Student: One residue stands out on this target's surface: a tryptophan, broad and aromatic, sitting right after a cysteine. The target is a glutaredoxin domain-containing protein from Pentapetalae, and its sequence is: MERISEMVSDNPVVIFSKSSCWVSHSIKSLLYGLGANLTVYDLDLITGGYEIEQALRPLGHSPTVPAVFIGGDFAGGAKEIVTLHVNGSLISKL
The binder is an antibody Fv, and its starting VH and VL are: VH: EVQLQQSGVELVRAGSSVKMSCKASGYTFTTYYFNWVKQRPGQGLEWIGYNPNDKGSTTYNEKFKGKTTLTVDKSSNTAYMQLRSLTSEDSAVYFCARGFGHPRNSNDDYWGQGTTLTVSS VL: DIQMTQIPSSLSASLGDRVSISCRASQDIDIFLNWYQQKPDGTIKLLIYFAVILHSGVPSRFSGSGSGTDYSLTISNLEQEDIATYFCQQIMSDPPTFGGGTKLEIK

Structure prediction before any mutation:
């Protein structure tokens, strides 16, 4: 969790994803289309990515990636981000 | 403008191999998130796999594992799909589609025009 | 694999009509579903992603709905250019599977 806190506090919008995951690609595309200044960590491509993935599991979202942080706060996984978008709340958090 | 240009019509013999290409044009950035999709005449669409990422990892539909090899040439912005041990069941139109590219090109879902493969006995 | 069942397989309607196309998943896909249009010349484009969000440049007469296992694409005020085959695709799990398609004709 300390490493995750550092990664998300330095950047306005952070996504933890996997480079070959269709759902992660779709969430990245949504966030980019809304103009987010998005920082991407592809956990299958970075050192310690497995440990980060395990640390994300207690946040209770499914699937564990993608996981999105806005302003250092956990905003949700794929389902939660789409829900925020559909109800109009996502753009205001960006 | 961004476009995906696929290689031309292929007429090949059963038992041989074919390698088709999908070239991104209209900008200089390389994408490695090409998808490949098969469409047999009068039938639906079947996802084949992703081209490899920067680490060389590739995800295949299990149905096409062993039948296909997906590669990328980043220097030419070209994705490749090789099909081996061709049979009449491989006769189809094959599409490439770009899922994600450069971070500022979000929501860009581009499909190539398709490559028609006909396998003769 | 998640199987996608698309109904009807073909549809004939008049200009100006409102039509709906159904897509059912073999398990819960929680709005992780795309809709595509394939024109008669074979070209394919994305219409709707995440079941309900219109892709950039898609006319507002297209709309998507659904949740869980049941989804639909609705086209209102049909126009001649809407002659196409429409496909749903689940993106919940690999492999991302497609429905069998719905061929739309204008009579």
């Amino acid at each position: 969790m300390e490493r995750i806190s550092e990664m998300v506090s330095d950047n306005p919008v952070v996504i933890f994803s996997k480079s070959s995951c269709w759902v992660s690609h779709s969430i990245k595309s949504l966030l980019y289309g809304l103009g987010a200044n998005l920082t991407v960590y592809d956990l299958d491509l970075i050192t310690g990515g497995y440990e980060i993935e395990q640390a994300l599991r207690p946040l209770g979202h499914s699937p564990t990636v993608p996981a999105v942080f806005i302003g250092g706060d956990f905003a949700g996984g794929a389902k939660e981000i789409v829900t925020l978008h559909v109800n109009g709340s996502l753009i205001s958090k960006l | 403008e961004v476009q995906l240009q696929q290689s031309g019509v292929e007429l090949v013999r059963a038992g041989s191999s074919v390698k088709m290409s999908c070239k991104a044009s209209g900008y200089t950035f390389t994408t490695y998130y090409f998808n490949w999709v098969k469409q047999r005449p009068g039938q639906g669409l079947e996802w084949i796999g992703y081209n490899p990422n920067d680490k060389g990892s590739t995800t295949y539909n299990e149905k096409f594992k062993g039948k296909t090899t997906l590669t990328v040439d980043k220097s030419s912005n070209t994705a490749y799909m090789q099909l081996r041990s061709l049979t009449s069941e491989d006769s189809a139109v094959y599409f490439c589609a770009r899922g994600f590219g450069h971070p500022r090109n979000s929501n860009d879902d581009y499909w190539g025009q398709g490559t028609t493969l006909t396998v003769s006995s | 694999d998640i199987q996608m069942t698309q109904i009807p397989s073909s549809l004939s309607a008049s200009l100006g009509d409102r039509v709906s196309i159904s897509c059912r998943a073999s398990q819960d896909i929680d709005i992780f579903l795309n809709w595509y249009q394939q024109k008669p010349d074979g070209t394919i484009k994305l219409l709707i992603y995440f079941a309900v969000i219109l892709h950039s440049g898609v006319p507002s007469r297209f709309s998507g709905s659904g949740s869980g296992t049941d989804y639909s694409l609705t086209i209102s005020n049909l126009e001649q250019e809407d002659i196409a085959t429409y496909f749903c695709q689940q993106i919940m799990s690999d492999p991302p599977t497609f429905g069998g398609g719905t061929k739309l004709e204008i009579k």
How do I refer to positions, and what does the starting design do with that tryptophan?

Tutor: Count straight along each chain as shown; the tryptophan is then Trp22 of the target, with Val23, His25 and Ser26 close by in sequence. The starting design gives no clear answer, because the modelling doesn't settle on one way for it to sit on the target. Nothing here is a bench result: the structures and the binding outcomes alike are computed.

Student: Take the second CDR loop of VH first. What does asparagine in place of Tyr50 do?

Tutor: It ranks far better than the starting design and becomes the working design. A defined arrangement now appears, yet Asn50 itself makes only marginal contact with the target's Ser20. Asparagine is smaller than tyrosine, but the contacts don't explain so large a gain.

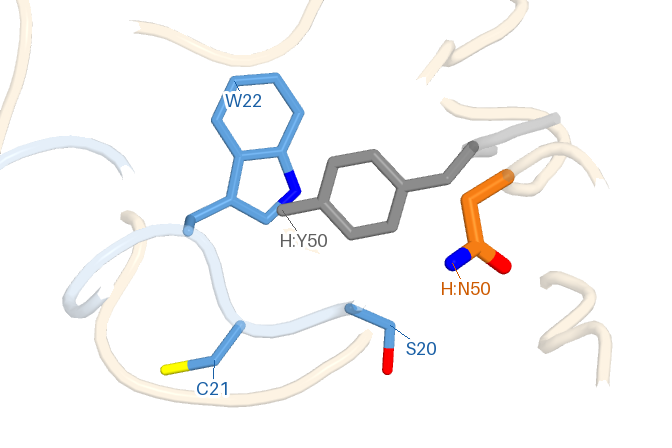
Asparagine in place of VH Tyr50, with the old side chain gray, the new one orange and the target's Ser20, Cys21 and Trp22 blue. Only one of the repeated predictions is pictured each time, with dashes for its possible hydrogen bonds; the text counts only contacts that most of the models share.

Student: The next step has four substitutions: in VH, isoleucine in place of Tyr33 and proline in place of Phe100; in VL's first CDR loop, methionine in place of Phe32 and glycine in place of Asn34. How does that fare?

Tutor: It ranks worse, so the working design stays. VH Tyr33 hydrogen-bonds to the backbone of the target's Ser20 and to Trp22, and lies against Ser20 and His25; Ile33 keeps only His25. Pro100 still meets Trp22, His25 and Ser26. VL Met32 trades Val23 and Pro63 for Val82 while holding Ala78, and Gly34 loses a faint contact with Trp22. The binder also shifts on the target. Isoleucine's inability to hydrogen-bond through its side chain probably contributes, though four changes share the result.

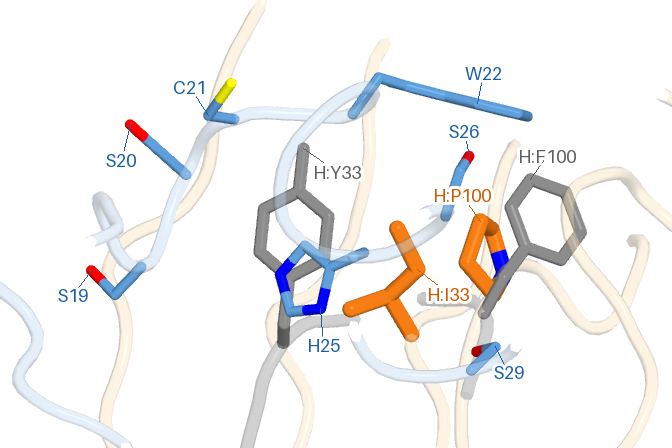
Proline in place of VH Phe100 and isoleucine in place of VH Tyr33, near the target's Ser20, Trp22, His25 and Ser26.

Student: What about tryptophan in place of VH Phe100, in the third CDR loop, with phenylalanine in place of VL Ile91 and leucine in place of VL Pro96?

Tutor: This one scores below the working design, which is kept. Phe100 rests on the target's Trp22, His25 and Ser26. Trp100 holds His25 through packing and a backbone hydrogen bond, and adds Lys28 and Tyr32, but leaves Trp22 and Ser26. VL Phe91 keeps Ile91's contacts with Trp22 and Val23 and gains Ser26, while Leu96 stays on Trp22 as Pro96 does. The contacts don't clearly account for the drop, and no one substitution can be blamed.

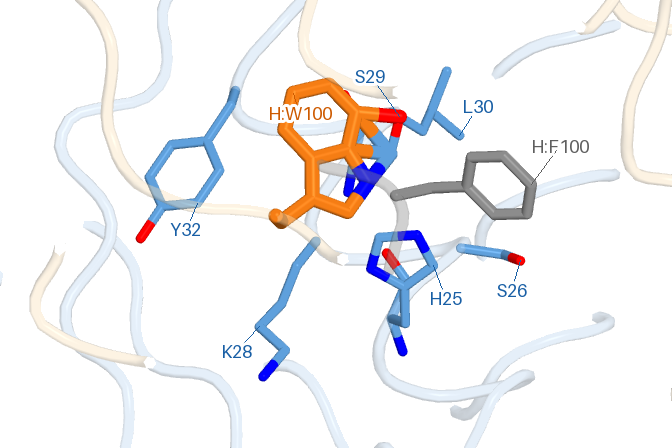
Tryptophan in place of VH Phe100, with the old binder laid onto the new pose, near the target's His25, Ser26, Lys28 and Tyr32.

Student: And lysine in place of VL Ile91, by itself?

Tutor: It is predicted to diminish binding severely, and the working design stands. Ile91 nestles against the target's Trp22 and Val23; with Lys91 the modelling finds no dependable arrangement. This is a single substitution, so the loss belongs to it. The likely reason is that a charged side chain suits this greasy patch poorly.

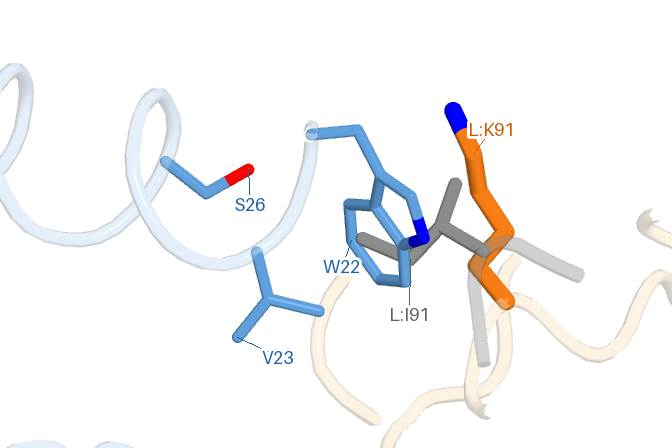
Lysine in place of VL Ile91, near the target's Trp22, Val23 and Ser26.

Student: Suppose valine takes the place of VH Phe100, while in VL methionine replaces Ile31 and histidine replaces Ile53.

Tutor: That ranks far lower, and nothing is carried forward. Phe100 covers Trp22, His25 and Ser26 of the target, VL Ile31 meets Val82, and VL Ile53 meets Val82 and His85. None of these contacts can be relied on afterwards, since the binding arrangement is lost. Valine is smaller than phenylalanine and has no ring, which may cost contact, but the three effects can't be separated.

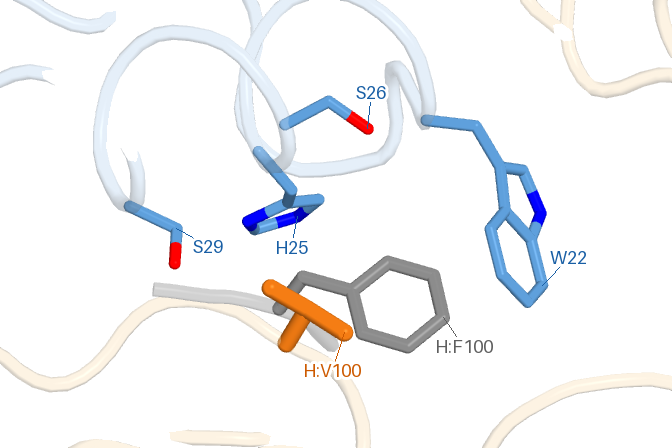
Valine in place of VH Phe100, near the target's Trp22, His25, Ser26 and Ser29.

Student: Here are four more: in VH, lysine in place of Asn35, serine in place of Asn50 and tyrosine in place of Gly101; in VL, isoleucine in place of Val52.

Tutor: The set scores far below the working design, which remains. VH Asn35 lies against the target's Trp22. The other three touch only lightly: Asn50 at Ser20, Gly101 at His25 and Ser29, and VL Val52 at Val86. With all four changed, the modelled complex loses its definition. Placing lysine's charge beside Trp22 is a plausible cause, but not an isolated one.

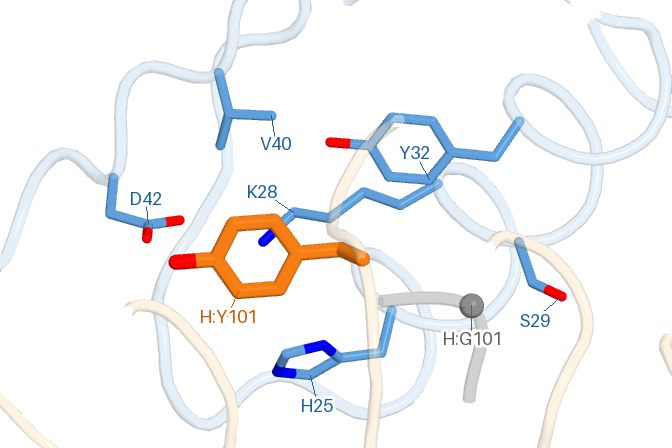
Tyrosine in place of VH Gly101, with the variant laid onto the earlier design's pose, near the target's His25, Ser29 and Tyr32.

Student: What does lysine in place of VH His102 do alone?

Tutor: On its own it ranks far worse, so His102 stays in the working design. That histidine only grazes the target's Tyr32, and with Lys102 no trustworthy arrangement emerges. So slight a contact doesn't explain so large a loss.

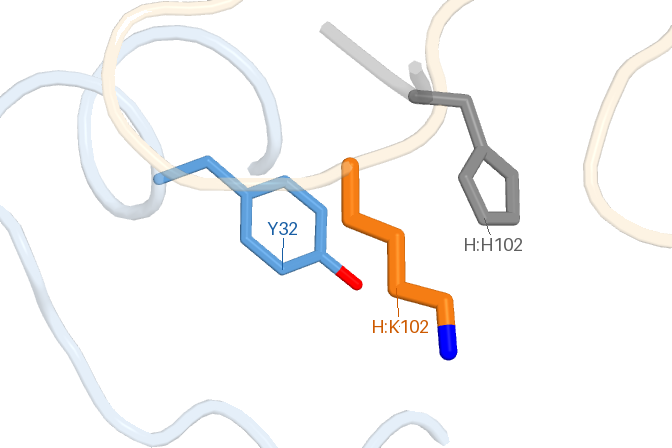
Lysine in place of VH His102, with the variant laid onto the earlier design's pose, near the target's Tyr32.

Student: Then consider glutamine in place of VH Phe100, tyrosine in place of VL Asp30, and leucine in place of VL Tyr49, a framework residue.

Tutor: Binding is predicted to diminish greatly, and the working design is unchanged. VL Asp30 forms a salt bridge with the target's Lys79, VH Phe100 covers Trp22, His25 and Ser26, and VL Tyr49 lightly meets Ser26 and Leu30. The variant has no settled placement. Uncharged tyrosine can't replace the salt bridge, which probably hurts, although the other two changes may matter as much.

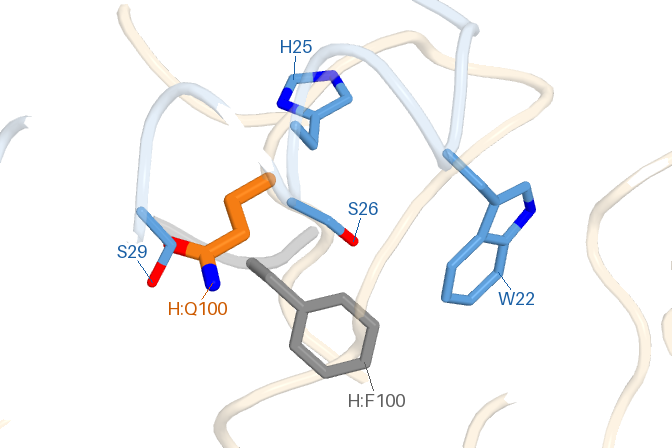
Glutamine in place of VH Phe100, with the variant laid onto the earlier design's pose, near the target's Trp22, His25, Ser26 and Ser29.

Student: Now four in VH: serine in place of Tyr33, tyrosine in place of Asn50, tryptophan in place of Phe100 and serine in place of Gly101.

Tutor: Together they rank far below the working design, which carries on. Tyr33 offers the target both hydrogen bonds and packing, and Phe100 broad contact; Asn50 and Gly101 contribute little directly. Once all four change, no reliable arrangement is left. Serine is much smaller than tyrosine, so lost reach at position 33 may play a part, but the set doesn't isolate it.

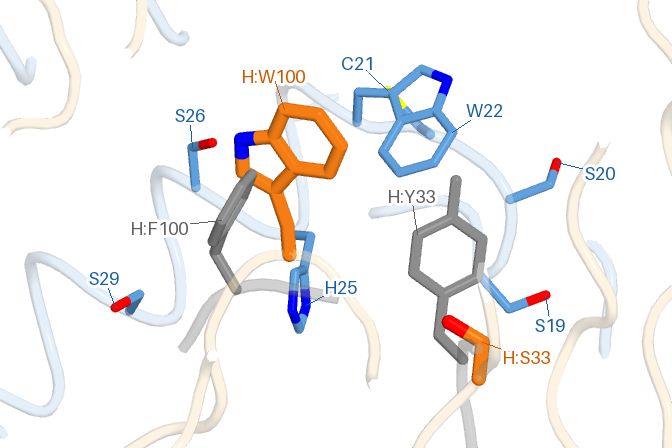
Tryptophan in place of VH Phe100 and serine in place of VH Tyr33, near the target's Ser20, Trp22, His25 and Ser26.

Student: How about phenylalanine in place of VH Gly99, together with phenylalanine in place of VL Ile91?

Tutor: The pair ranks better and becomes the working design. VH Gly99 has no lasting contact with the target, whereas Phe99 rests on Trp22. VL Phe91 keeps Ile91's hold on Trp22 and Val23. Elsewhere VL Phe50 loses Val23 and VL Ile53 loses Val82. An added aromatic ring against Trp22 is a reasonable explanation, but the two substitutions arrive together.

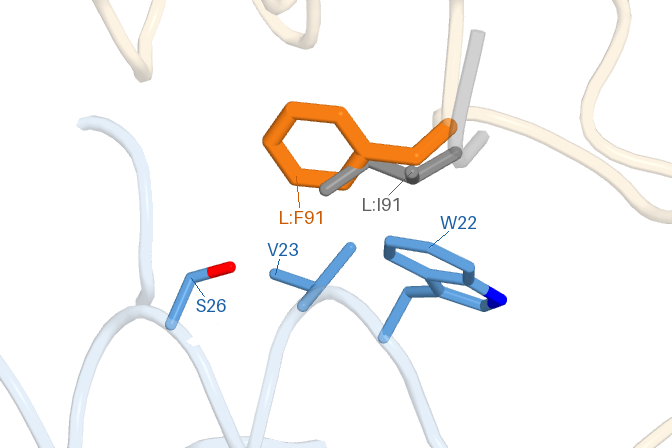
Phenylalanine in place of VL Ile91, near the target's Trp22, Val23 and Ser26.

Student: With that as the base, what do asparagine in place of VL Ile53 and tyrosine in place of VL Gln89 do?

Tutor: They score far below it, and neither is kept. VL Ile53 sits on the target's His85 and VL Gln89 on Trp22; the variant has no well-defined pose. Asparagine is more polar than isoleucine and may suit position 53 less well, but Tyr89 could equally be responsible.

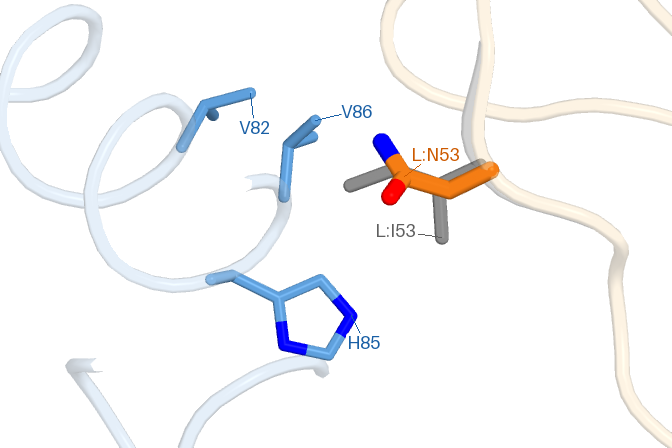
Asparagine in place of VL Ile53, with the variant laid onto the earlier design's pose, near the target's Val82, His85 and Val86.

Student: Next, tyrosine in place of VH Phe100 and glutamate in place of VL Ile53.

Tutor: The result ranks far worse, leaving the working design as it is. Phe100 now lies on the target's Ser26 and Ser29, while Tyr100 has just a weak contact with His25. VL Glu53 stays on His85. The binder shifts: VH Phe99 gains His25, but VH Tyr33 loses that residue and its hydrogen bond to Ser20's backbone, and VH Asn53 loses a hydrogen bond to Ser19. Those losses fit the fall, without showing which substitution causes it.

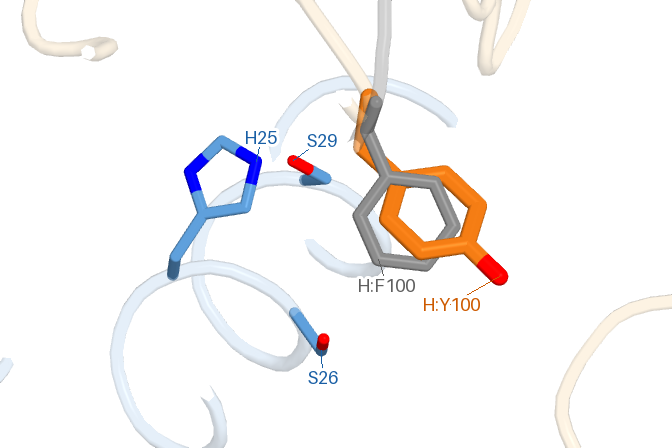
Tyrosine in place of VH Phe100, near the target's His25, Ser26 and Ser29.

Student: What happens with tryptophan in place of VH Phe100, lysine in place of VH His102, proline in place of VH Arg104 and asparagine in place of VL Asp94?

Tutor: This combination is predicted to boost binding and becomes the working design. Trp100 rests on the target's His25 instead of Ser26 and Ser29. Lys102 lightly meets Tyr32, VL Asn94 lightly meets Trp22, and Pro104, like Arg104, has no steady contact. VH Tyr33 even gives up its hold on Ser20. The contacts don't explain the gain. Lysine at 102 does badly alone yet is tolerated here, so its surroundings seem to matter.

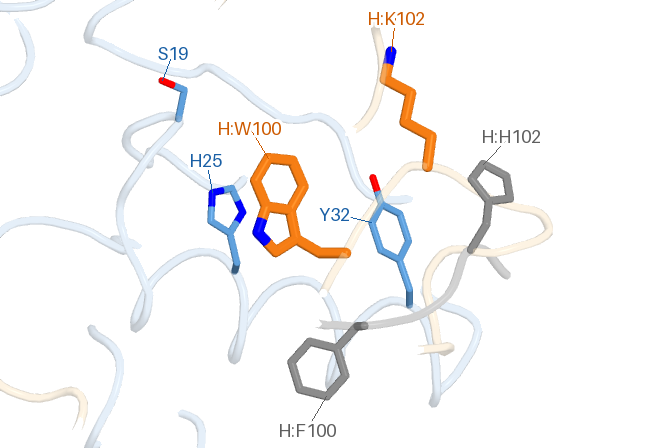
Tryptophan in place of VH Phe100 and lysine in place of VH His102, with the old binder laid onto the new pose, near the target's Ser19, His25 and Tyr32.

Student: From there, try isoleucine in place of VH Phe99, threonine in place of VH Trp100 and tryptophan in place of VL Gln89.

Tutor: They rank far lower, and the working design holds. VH Ile99 and VL Trp89 both still meet the target's Trp22. Thr100, however, has only faint contact with His25 and Ser29, where Trp100 lies firmly on His25. VH Asn53 also loses hydrogen bonds to Ser19 and Asp44. Threonine's smaller, non-aromatic side chain may be part of the problem, though the three changes are not separated.

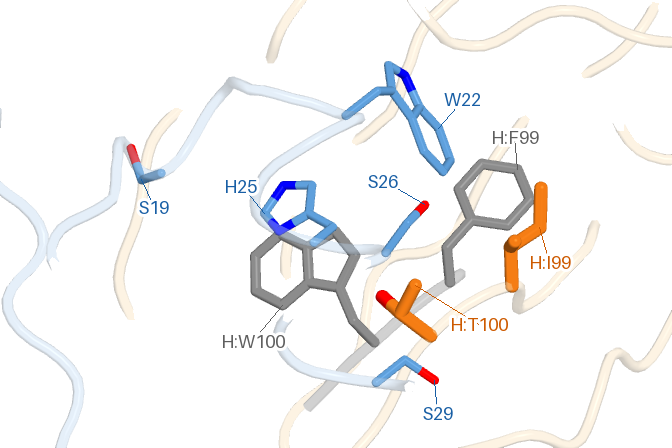
Threonine in place of VH Trp100 and isoleucine in place of VH Phe99, near the target's Trp22, His25, Ser26 and Ser29.

Student: And arginine in place of VH Pro103, histidine in place of VH Asn107, tyrosine in place of VL Phe50 and valine in place of VL Ile53?

Tutor: This set scores far below the working design and is dropped. Some contacts improve: VL Tyr50 hydrogen-bonds to Ser26 of the target, and VH His107 reaches Ser26 and Ser29. But VL Tyr50 gives up Val23 and Ile27, VL Val53 has only light contact where Ile53 covers Leu30, Val82 and His85, and VH Arg103 loosens its hold on Tyr32. Valine's smaller size may cost some of that cover. New hydrogen bonds evidently don't guarantee a better prediction.

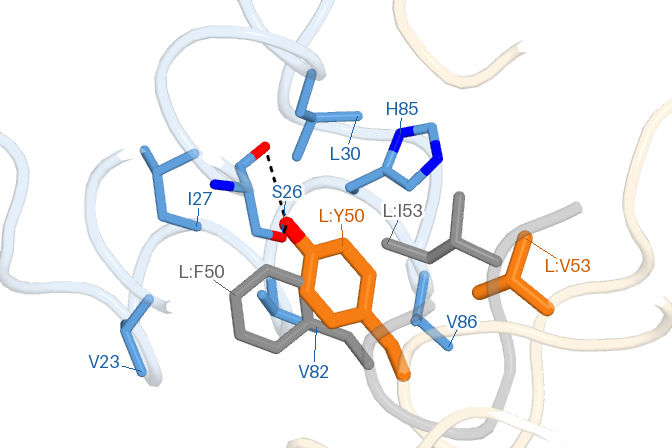
Tyrosine in place of VL Phe50 and valine in place of VL Ile53, near the target's Val23, Ser26, Val82 and His85.

Student: Now tyrosine in place of VH Asn50, serine in place of VH Pro103 and phenylalanine in place of VH Asp108.

Tutor: The trio ranks better and becomes the working design. Tyr50 hydrogen-bonds to the backbone of the target's Ser19 and to His25, and lies against His25, where Asn50 has little. Phe108 covers Ser26 and Ser29, where Asp108 has no steady contact; Ser103 only skims Tyr32. The binder shifts, and VH Tyr33 now hydrogen-bonds to His25 and Lys28. Tyrosine's ring and hydroxyl let it both pack and hydrogen-bond, which may help, but credit is shared.

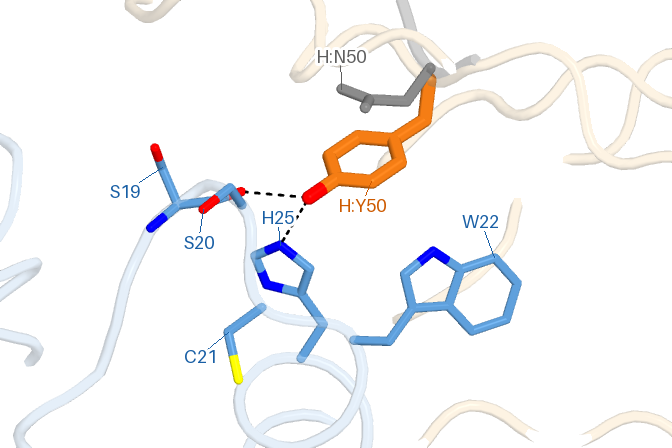
Tyrosine in place of VH Asn50, with the old binder laid onto the new pose, near the target's Ser19, Ser20, Trp22 and His25.

Student: What about four in VH: phenylalanine in place of Tyr33, serine in place of Thr59, aspartate in place of Gly101 and aspartate in place of Ser103?

Tutor: They are predicted to diminish binding sharply, so the working design stays. Phe33 still lies on the target's His25 but loses the hydrogen bonds to His25 and Lys28, as expected without tyrosine's hydroxyl. Ser59 loses Ser20, Asp101 loses the backbone hydrogen bond to Ser29, and Asp103 has no steady contact. VH Pro104 and Asn105 also let go of Tyr32. No single change can be held responsible.

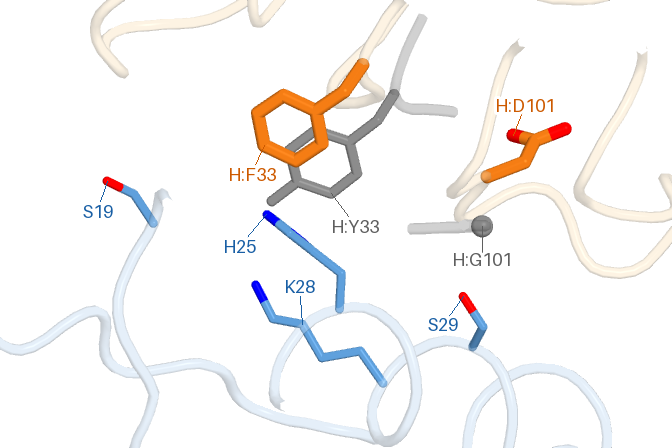
Phenylalanine in place of VH Tyr33 and aspartate in place of VH Gly101, near the target's Ser19, His25, Lys28 and Ser29.

Student: Which design comes out on top, then?

Tutor: The one with VH Tyr50, Ser103 and Phe108 is the overall best, ranking far better than the start, and its predicted pose is well defined. Its sequence is: VH: EVQLQQSGVELVRAGSSVKMSCKASGYTFTTYYFNWVKQRPGQGLEWIGYNPNDKGSTTYNEKFKGKTTLTVDKSSNTAYMQLRSLTSEDSAVYFCARFWGKSPNSNFDYWGQGTTLTVSS VL: DIQMTQIPSSLSASLGDRVSISCRASQDIDIFLNWYQQKPDGTIKLLIYFAVILHSGVPSRFSGSGSGTDYSLTISNLEQEDIATYFCQQFMSNPPTFGGGTKLEIK

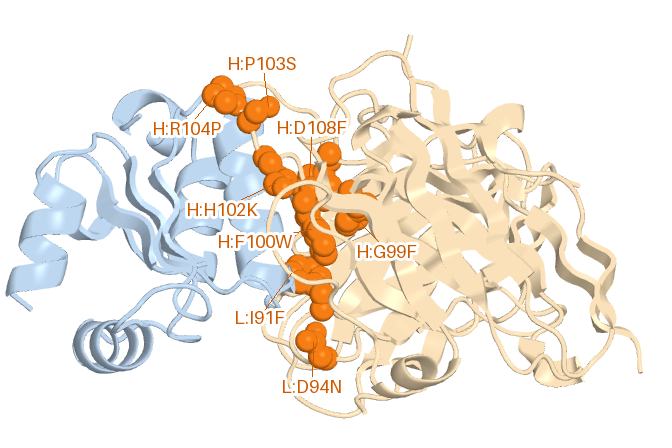
The whole final complex, with the target pale blue, the binder pale orange and the side chains that differ from the start as orange spheres.

Student: So what does this target want from a binder?

Tutor: Around Trp22 and Val23, the predictions favor greasy or aromatic side chains. VL 91 accepts isoleucine or phenylalanine, while lysine there fails on its own, the clearest warning against charge. VH Phe99 adds another ring on Trp22.

Along His25, Ser26 and Ser29, they favor a large aromatic residue at VH 100. Phenylalanine and tryptophan both appear in working designs, though tryptophan also sits in two losing sets; proline, valine, glutamine, threonine and tyrosine appear only in losing ones. VH Tyr33 supplies both packing and hydrogen bonds, and every set that replaces it loses. Glycine at VH 101 also looks worth keeping, since tyrosine, serine and aspartate all fall in losing sets.

On the VL side, Ile53 belongs against Val82 and His85: histidine, asparagine, glutamate and valine all come in losing sets. Phe50 covers Val23 and Ile27 nearby, and Asp30 pairs its charge with Lys79. Those readings are tentative, because other substitutions always come along.

Context matters too. At VH 50, asparagine beats tyrosine in the starting design, yet tyrosine returns in the best one. Lysine at VH 102 fails alone but sits in the best design. The predictions therefore favor keeping the aromatic and greasy core, keeping charge away from Trp22, and retesting the other positions whenever their neighbors change.